Designing a nanobody against a saurian protein tyrosine phosphatase

The target is a protein tyrosine phosphatase from Sauria, possibly just one domain of it. The site centers on a largely hydrophobic helical face bearing target residues Val65, Phe68, Trp69, Ile72 and Trp73, and continues into the loop from Asn76 to Val79.

Target sequence: KSTGEKEENVKKNRYKDILPFDHSRVKLTLKTPPQDSDYINANFIKGVHGPKAYVATQGPLANTVIDFWRMIWEYNVAVSTYLKPKTGCFLIS

The binder is a 118-residue nanobody with this starting sequence: EVQLVESGGGLVQAGGSLRLSCAASGSTSKGIIMRWYRQAPGKQRELVASILFNGGTKYVDSVKGRFTISRDNAENTLYLQMNSLKPEDTAVYYCWDLRGYFEPAAYWGQGTQVTVSS

Modelled complex:
């Protein structure tokens, strides 16, 4: 099973069948009690300026908003565009 | 909607100091993550400093010990205290603000020019 399919992560996905690839998924390491899971539905995307040029992720859910903030903080994700939670997001590093 | 307005830029001699401010208006929510970026002519915009809603901070190595990011939640204002300025700090400085608990949105200011003469 992929990481997104684990029982503890099922509720963290906006759509059951839209899951991150394990080889490039964003892993969270910053602990924000009570959160200590490394999972977020997001992948690093390779670009001209490096292997982590972009992040592709779903729009955050009520139970994943803190994880979304953890990701942006931890990886210094530069969001240069307006986020559209209902349709998913691309964030630019 | 949310508008970010930077101020405090200007011309200063090397070794001098400036304090940048960024006032947020148009929302009663607080910034979750707030940052300063800068862009020198012909270069890509780069992160300078970040502050989290709980006061945690991060800095790029080139400004550590010289710059201090801070925020005033009551006044919805972000600051950057810049000491020991160098000519290489010359850039347009931009405020960045992520807010909205259930519908996060990021906002950019229009920028303020900082010029450090040798």
């Amino acid at each position: 099973k992929s990481t997104g399919e684990k029982e503890e992560n099922v509720k963290k996905n906006r759509y059951k069948d839209i899951l991150p690839f394990d080889h490039s998924r964003v892993k969270l390491t910053l602990k924000t009690p009570p959160q200590d899971s490394d999972y977020i539905n997001a992948n690093f995307i390779k670009g001209v300026h490096g292997p982590k040029a972009y992040v592709a992720t779903q729009g955050p859910l009520a139970n994943t908003v803190i994880d979304f903030w953890r990701m942006i903080w931890e990886y210094n994700v530069a969001v240069s565009t307006y986020l559209k939670p209902k349709t998913g997001c691309f964030l630019i590093s | 909607e949310v508008q970010l307005v930077e101020s405090g830029g200007g011309l200063v001699q090397a070794g001098g100091s400036l304090r940048l401010s960024c006032a947020a208006s148009g929302s009663t929510s607080k910034g979750i993550i707030m940052r300063w970026y800068r862009q020198a002519p012909g270069k890509q915009r780069e992160l300078v400093a970040s502050i989290l809603f709980n006061g945690g901070t991060k800095y790029v190595d080139s400004v550590k010990g010289r710059f201090t990011i801070s925020r005033d939640n009551a006044e919805n204002t972000l600051y950057l205290q810049m000491n020991s300025l160098k000519p290489e700090d010359t850039a347009v400085y931009y405020c960045w603000d992520l807010r909205g608990y259930f519908e996060p949105a990021a906002y950019w200011g229009q920028g303020t020019q900082v010029t450090v003469s040798s």

Residues are numbered sequentially along each chain, not by an antibody scheme. All structures and binding effects here are computed, and none has been tested by experiment. Each step mutates the baseline, meaning the best nanobody so far.

Step 1. I33Y, in CDR1, ranks worse than the starting design. The binder's Ile33 rests against target Ile72 and Trp73, whereas the tyrosine variant cannot be placed reliably on the target. A long, polar-tipped ring may fit poorly where a compact hydrocarbon side chain sits.

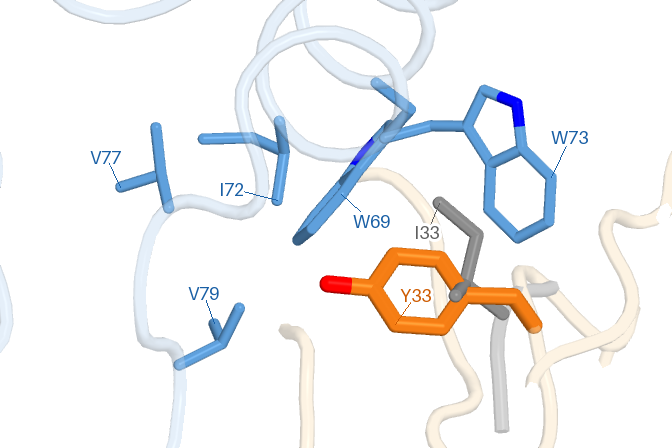
I33Y near target Trp69, Ile72 and Trp73, with the old side chain gray, the new one orange and target residues blue. The close-ups each come from a single predicted structure, whose polar contacts are dashed; the text follows the consensus of the predictions, so the two can differ.

Step 2. F53Y and G56R in CDR2, with F102Y in CDR3, are predicted to strengthen binding and enter the baseline. Binder Gly56 only grazes target Trp73, while arginine has the reach to lie against its ring. Position 53 makes no stable contact either way, and position 102 trades packing on target Ala62 for a faint touch on Val65. The arginine is a plausible contributor, but its effect is not isolated.

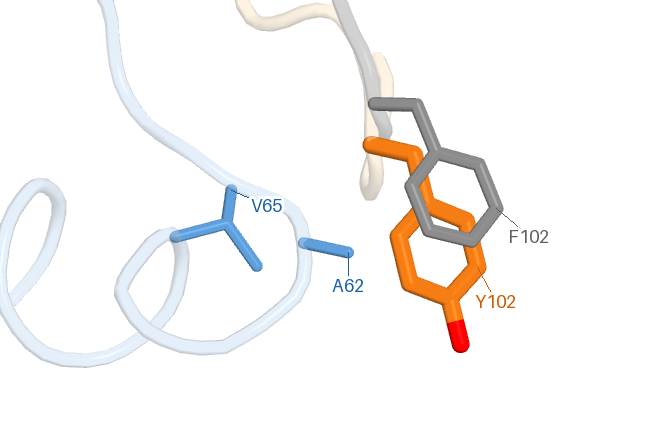
F102Y beside target Ala62 and Val65.

Step 3. R35K, in CDR1, gives a far poorer predicted binder. The binder's Arg35 hydrogen-bonds to the backbone of target Ile72 and Val77 and lies against Asn76; with lysine, no dependable binding mode emerges. Both are positively charged, so the site probably needs arginine's reach and broad guanidinium group, which can bridge separate backbone carbonyls.

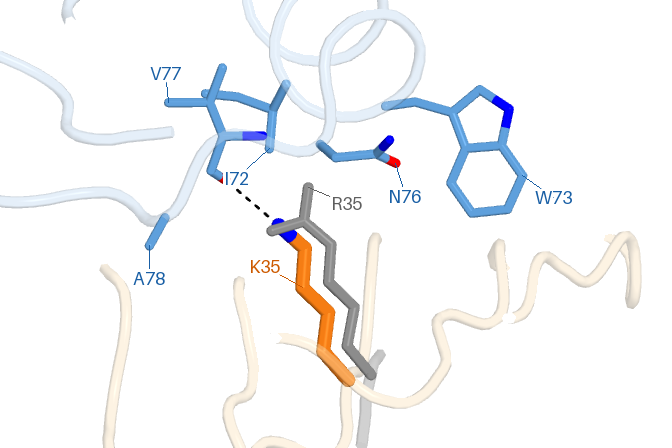
R35K near target Ile72, Asn76 and Val77.

Step 4. I51L and L52Y in CDR2, with Y101W in CDR3, rank much worse. In the baseline, binder Ile51 brushes target Trp73, Leu52 packs against it, and Tyr101 meets target Ile66 and Trp69. The variant's placement is uncertain. Larger rings could crowd the helix, though no single mutation can be blamed.

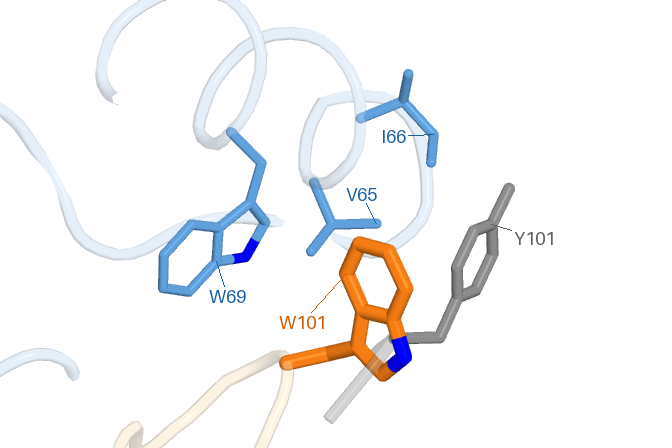
Y101W beside target Val65, Ile66 and Trp69.

Step 5. For L98F, in CDR3, the predicted effect is positive, and it joins the baseline. Leucine contacts target Ile72, while phenylalanine also reaches Phe68, Trp69 and Val79. Its broad ring appears to fill the hydrophobic space between helix and loop more completely. The gain comes even though binder Tyr101 loses target Ile66 and binder Pro104 loses target Val65.

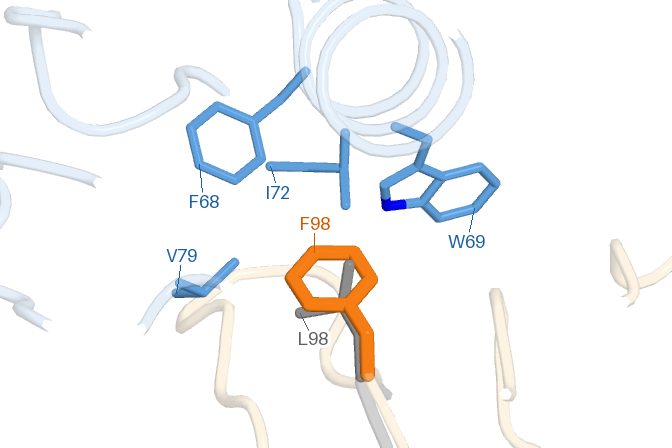
L98F among target Phe68, Trp69, Ile72 and Val79.

Step 6. T28S, S29F and G31I, all in CDR1, leave the ranking essentially unchanged and are not kept. None of these positions engages the target consistently before or after, so the added hydrophobic bulk apparently finds no partner.

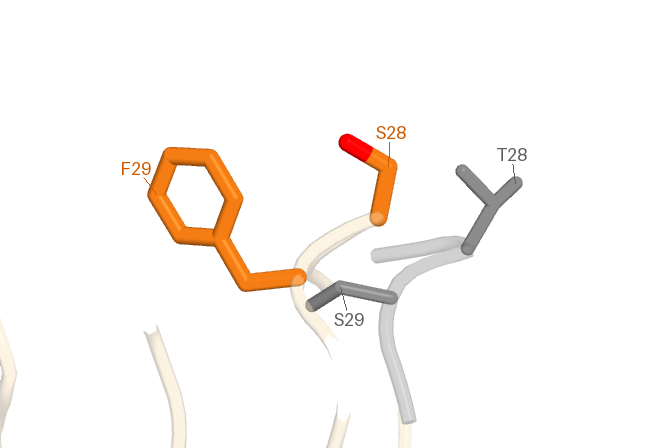
T28S and S29F, with no target residue close enough to draw.

Step 7. I33V in CDR1, with S50T and K58R in CDR2, is predicted to weaken binding sharply. Binder Ile33, Ser50 and Lys58 all sit against target Trp73, and the lysine also hydrogen-bonds to that residue's backbone and to target Asn76. The variant has no reliable docked structure. Each swap is conservative, but together they may spoil a close fit around the tryptophan.

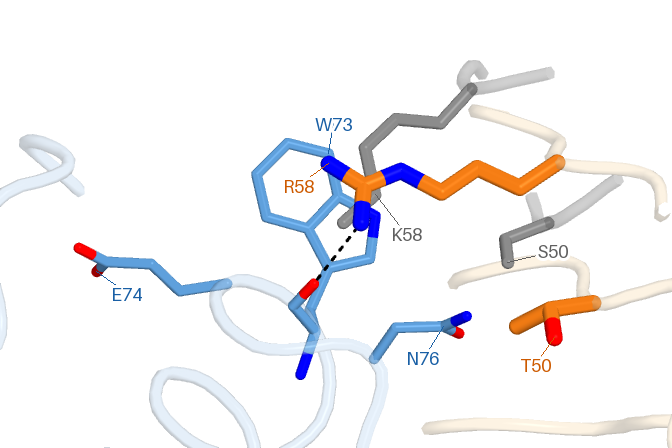
K58R and S50T near target Trp73, Glu74 and Asn76.

Step 8. G31I alone ranks about level with the baseline, which stays. Neither glycine nor isoleucine holds a target contact here, consistent with step 6.

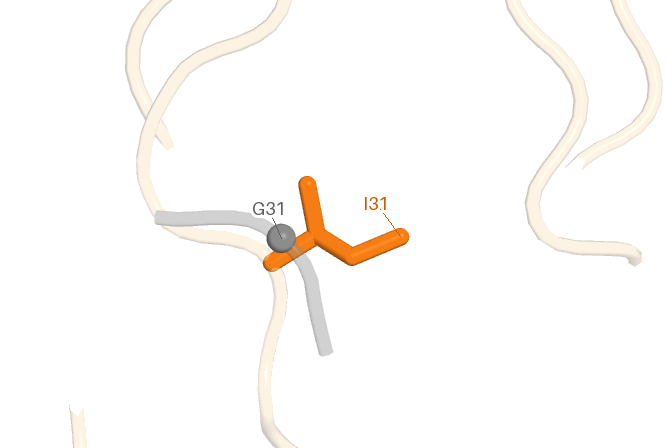
G31I, with no target residue within drawing range.

Step 9. I32P, Y53F and P104R, one in each CDR, have a strongly negative predicted effect. Binder Ile32 and, by now, Tyr53 lean on target Trp69, while binder Pro104 meets target Phe68. The variant cannot be positioned with confidence. Proline may distort CDR1, and arginine brings charge to a nonpolar contact. Phe53 is a less obvious suspect, since the starting design has it.

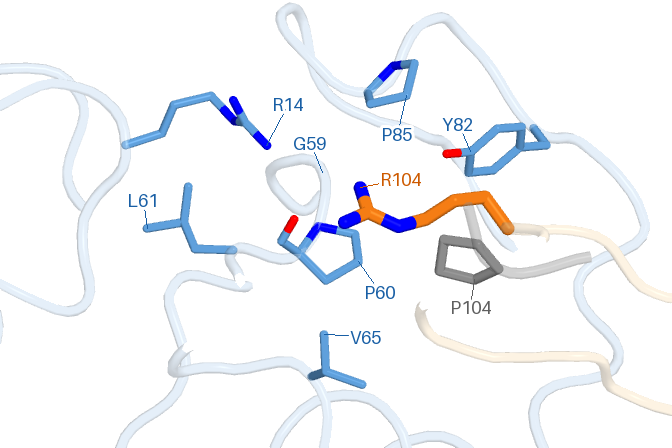
P104R laid onto the baseline's pose, near target Pro60, Val65 and Tyr82.

Step 10. I33K, S50T and P104Q, again spanning the CDRs, make a much poorer predicted binder. No trustworthy complex is obtained. Lysine replaces the hydrocarbon facing target Ile72 and Trp73, threonine adds a methyl beside Trp73, and glutamine puts an amide near target Phe68. Polar groups on this oily face are a likely cost, though the effects cannot be separated.

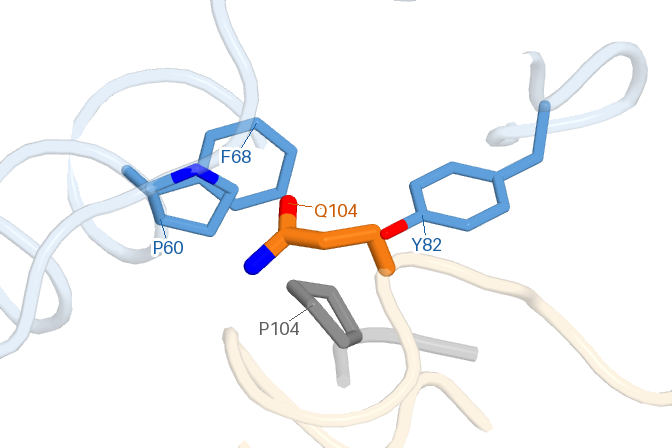
P104Q superimposed on the baseline's pose, near target Pro60, Phe68 and Tyr82.

Step 11. I33V by itself ranks far worse. Valine still contacts target Ile72 and Trp73, but binder Ser50 no longer packs against Trp73. Removing one carbon seems to loosen the surrounding fit, and could be enough to account for step 7. Together with the tyrosine result, this suggests that position 33 needs isoleucine's particular size and shape.

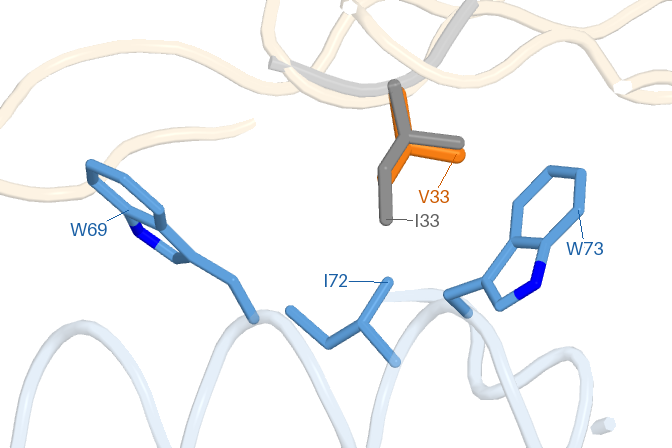
I33V beside target Trp69, Ile72 and Trp73.

Step 12. With R35Y, Y53R and Y101N, one per CDR, predicted binding weakens greatly. The model settles on no convincing arrangement. Tyrosine is unlikely to reproduce binder Arg35's hydrogen bonds to the target backbone, and the other mutations remove aromatic rings from target Trp69. Either loss could matter.

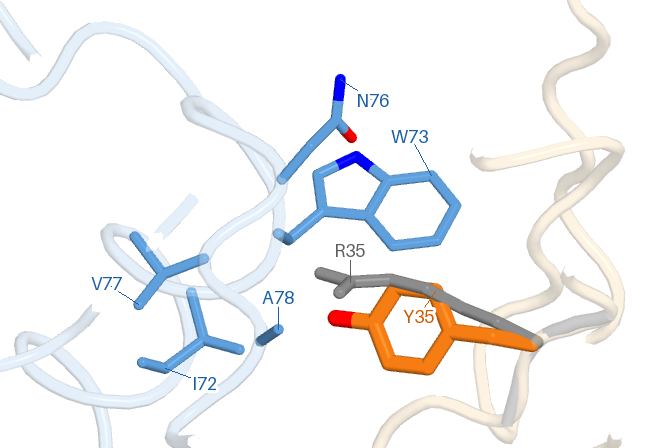
R35Y laid onto the baseline's pose, near target Ile72, Asn76 and Val77.

Step 13. I32T in CDR1, L52I in CDR2 and Y101D in CDR3 rank worse. Binder Thr32 keeps the contact with target Trp69, and binder Ile52 keeps target Trp73. Aspartate, however, loses the tyrosine's packing on Trp69 and only skims target Pro60 and Val65. Exchanging a ring for a short, charged side chain is the most visible liability, although the other mutations may contribute.

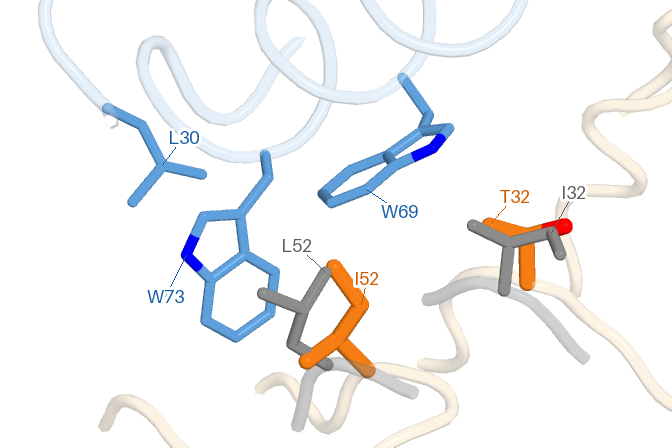
L52I and I32T near target Leu30, Trp69 and Trp73.

Step 14. The predicted effect of I51W and L52V in CDR2, with W96L at the base of CDR3, is strongly negative. Binder Trp96 lies against target Ala78 and hydrogen-bonds to its backbone, which a leucine side chain cannot do. The CDR2 mutations also reshape the surface near target Trp73. With the variant's position unresolved, the cause remains open.

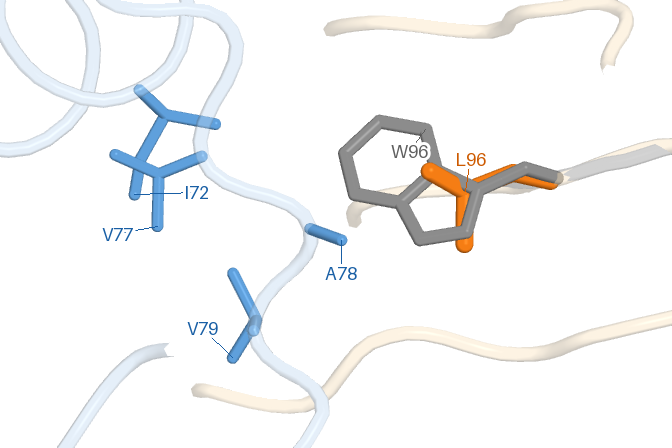
W96L overlaid on the baseline's pose, near target Val77, Ala78 and Val79.

Step 15. K58P, in CDR2, is predicted to weaken binding severely. The binder's Lys58 runs along target Trp73 and hydrogen-bonds to its backbone and to Asn76, whereas the proline variant yields no credible complex. Proline lacks both the reach and the amine, and may also disturb the nanobody's own strand.

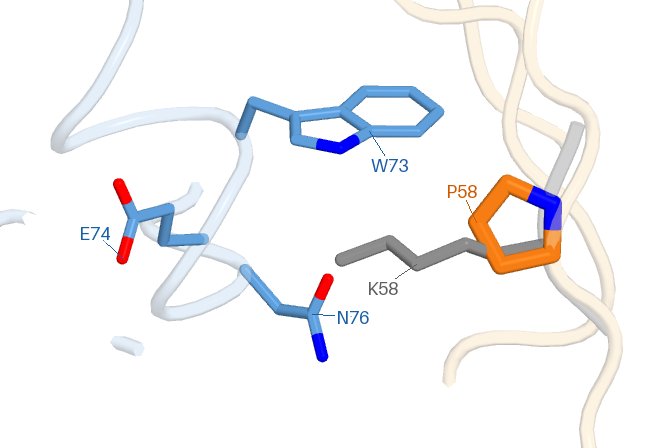
K58P laid onto the baseline's pose, near target Trp73, Glu74 and Asn76.

Step 16. K30P and M34Q in CDR1, with N54D in CDR2, give a better predicted binder and become the baseline. None of these positions has a lasting target contact before or after. Binder Arg56, however, leaves target Trp73 and gains a hydrogen bond to the backbone of target Lys31. An indirect effect on loop shape is possible, but the contacts do not reveal which mutation is responsible.

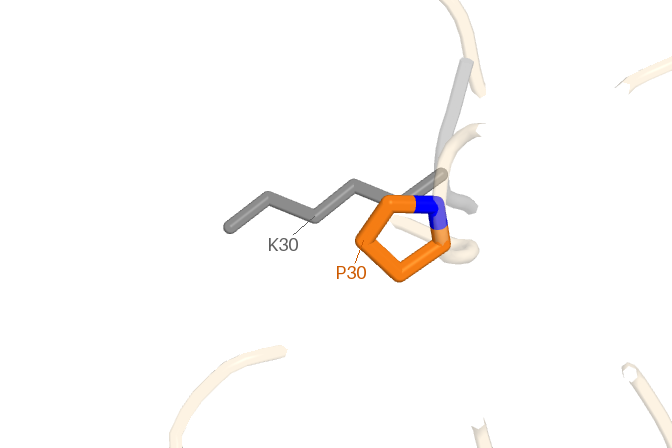
K30P, with no target residue near enough to show.

Step 17. I51F and L52I in CDR2, with W96Y in CDR3, rank much worse. The nanobody shifts on the target. Position 51 still only brushes target Trp73, and position 52 keeps Trp73 but loses target Leu30. Binder Tyr96 hydrogen-bonds to the backbone of target Val79, replacing tryptophan's packing on Ala78 and Val79. Binder Tyr53 also loses target Trp69, and binder Arg56 loses target Leu30 and Lys31. The new bond apparently cannot offset these losses.

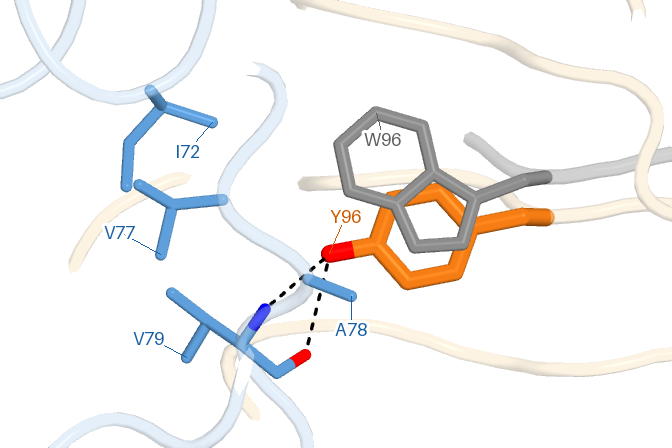
W96Y near target Val77, Ala78 and Val79.

The best design comes from step 16 and carries K30P, M34Q, F53Y, N54D, G56R, L98F and F102Y. It ranks far better than the start, with moderate confidence in its predicted interface.

Final sequence: EVQLVESGGGLVQAGGSLRLSCAASGSTSPGIIQRWYRQAPGKQRELVASILYDGRTKYVDSVKGRFTISRDNAENTLYLQMNSLKPEDTAVYYCWDFRGYYEPAAYWGQGTQVTVSS

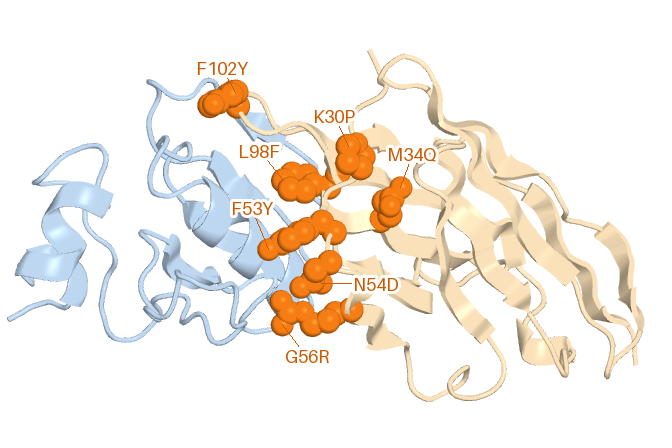
The final complex, with the target pale blue, the binder pale orange and side chains that differ from the start as orange spheres.

For this target, the predictions favor close hydrophobic packing on the helix, bordered by hydrogen bonds to exposed backbone. The clearest evidence, from single mutations, supports four binder residues. Phe98 supplies a ring among target Phe68, Trp69, Ile72 and Val79, and Ile33 fits snugly against target Ile72 and Trp73. Arg35 bridges the backbone of target Ile72 and Val77, while Lys58 offers a long donor toward target Trp73 and Asn76.

Combined mutations give more tentative support to binder Ile32, Tyr53 and Tyr101 around target Trp69, and to a small Ser50 and aliphatic Leu52 at target Trp73. The same holds for binder Trp96 at target Ala78 and Val79, and binder Arg56 at target Leu30 and Lys31.

The predictions argue against resizing binder position 33, replacing Arg35 even with lysine, or putting proline at 58, and less directly against polar or charged substitutions facing the helix. Extra hydrophobic bulk at binder positions 29 and 31 brings no predicted benefit.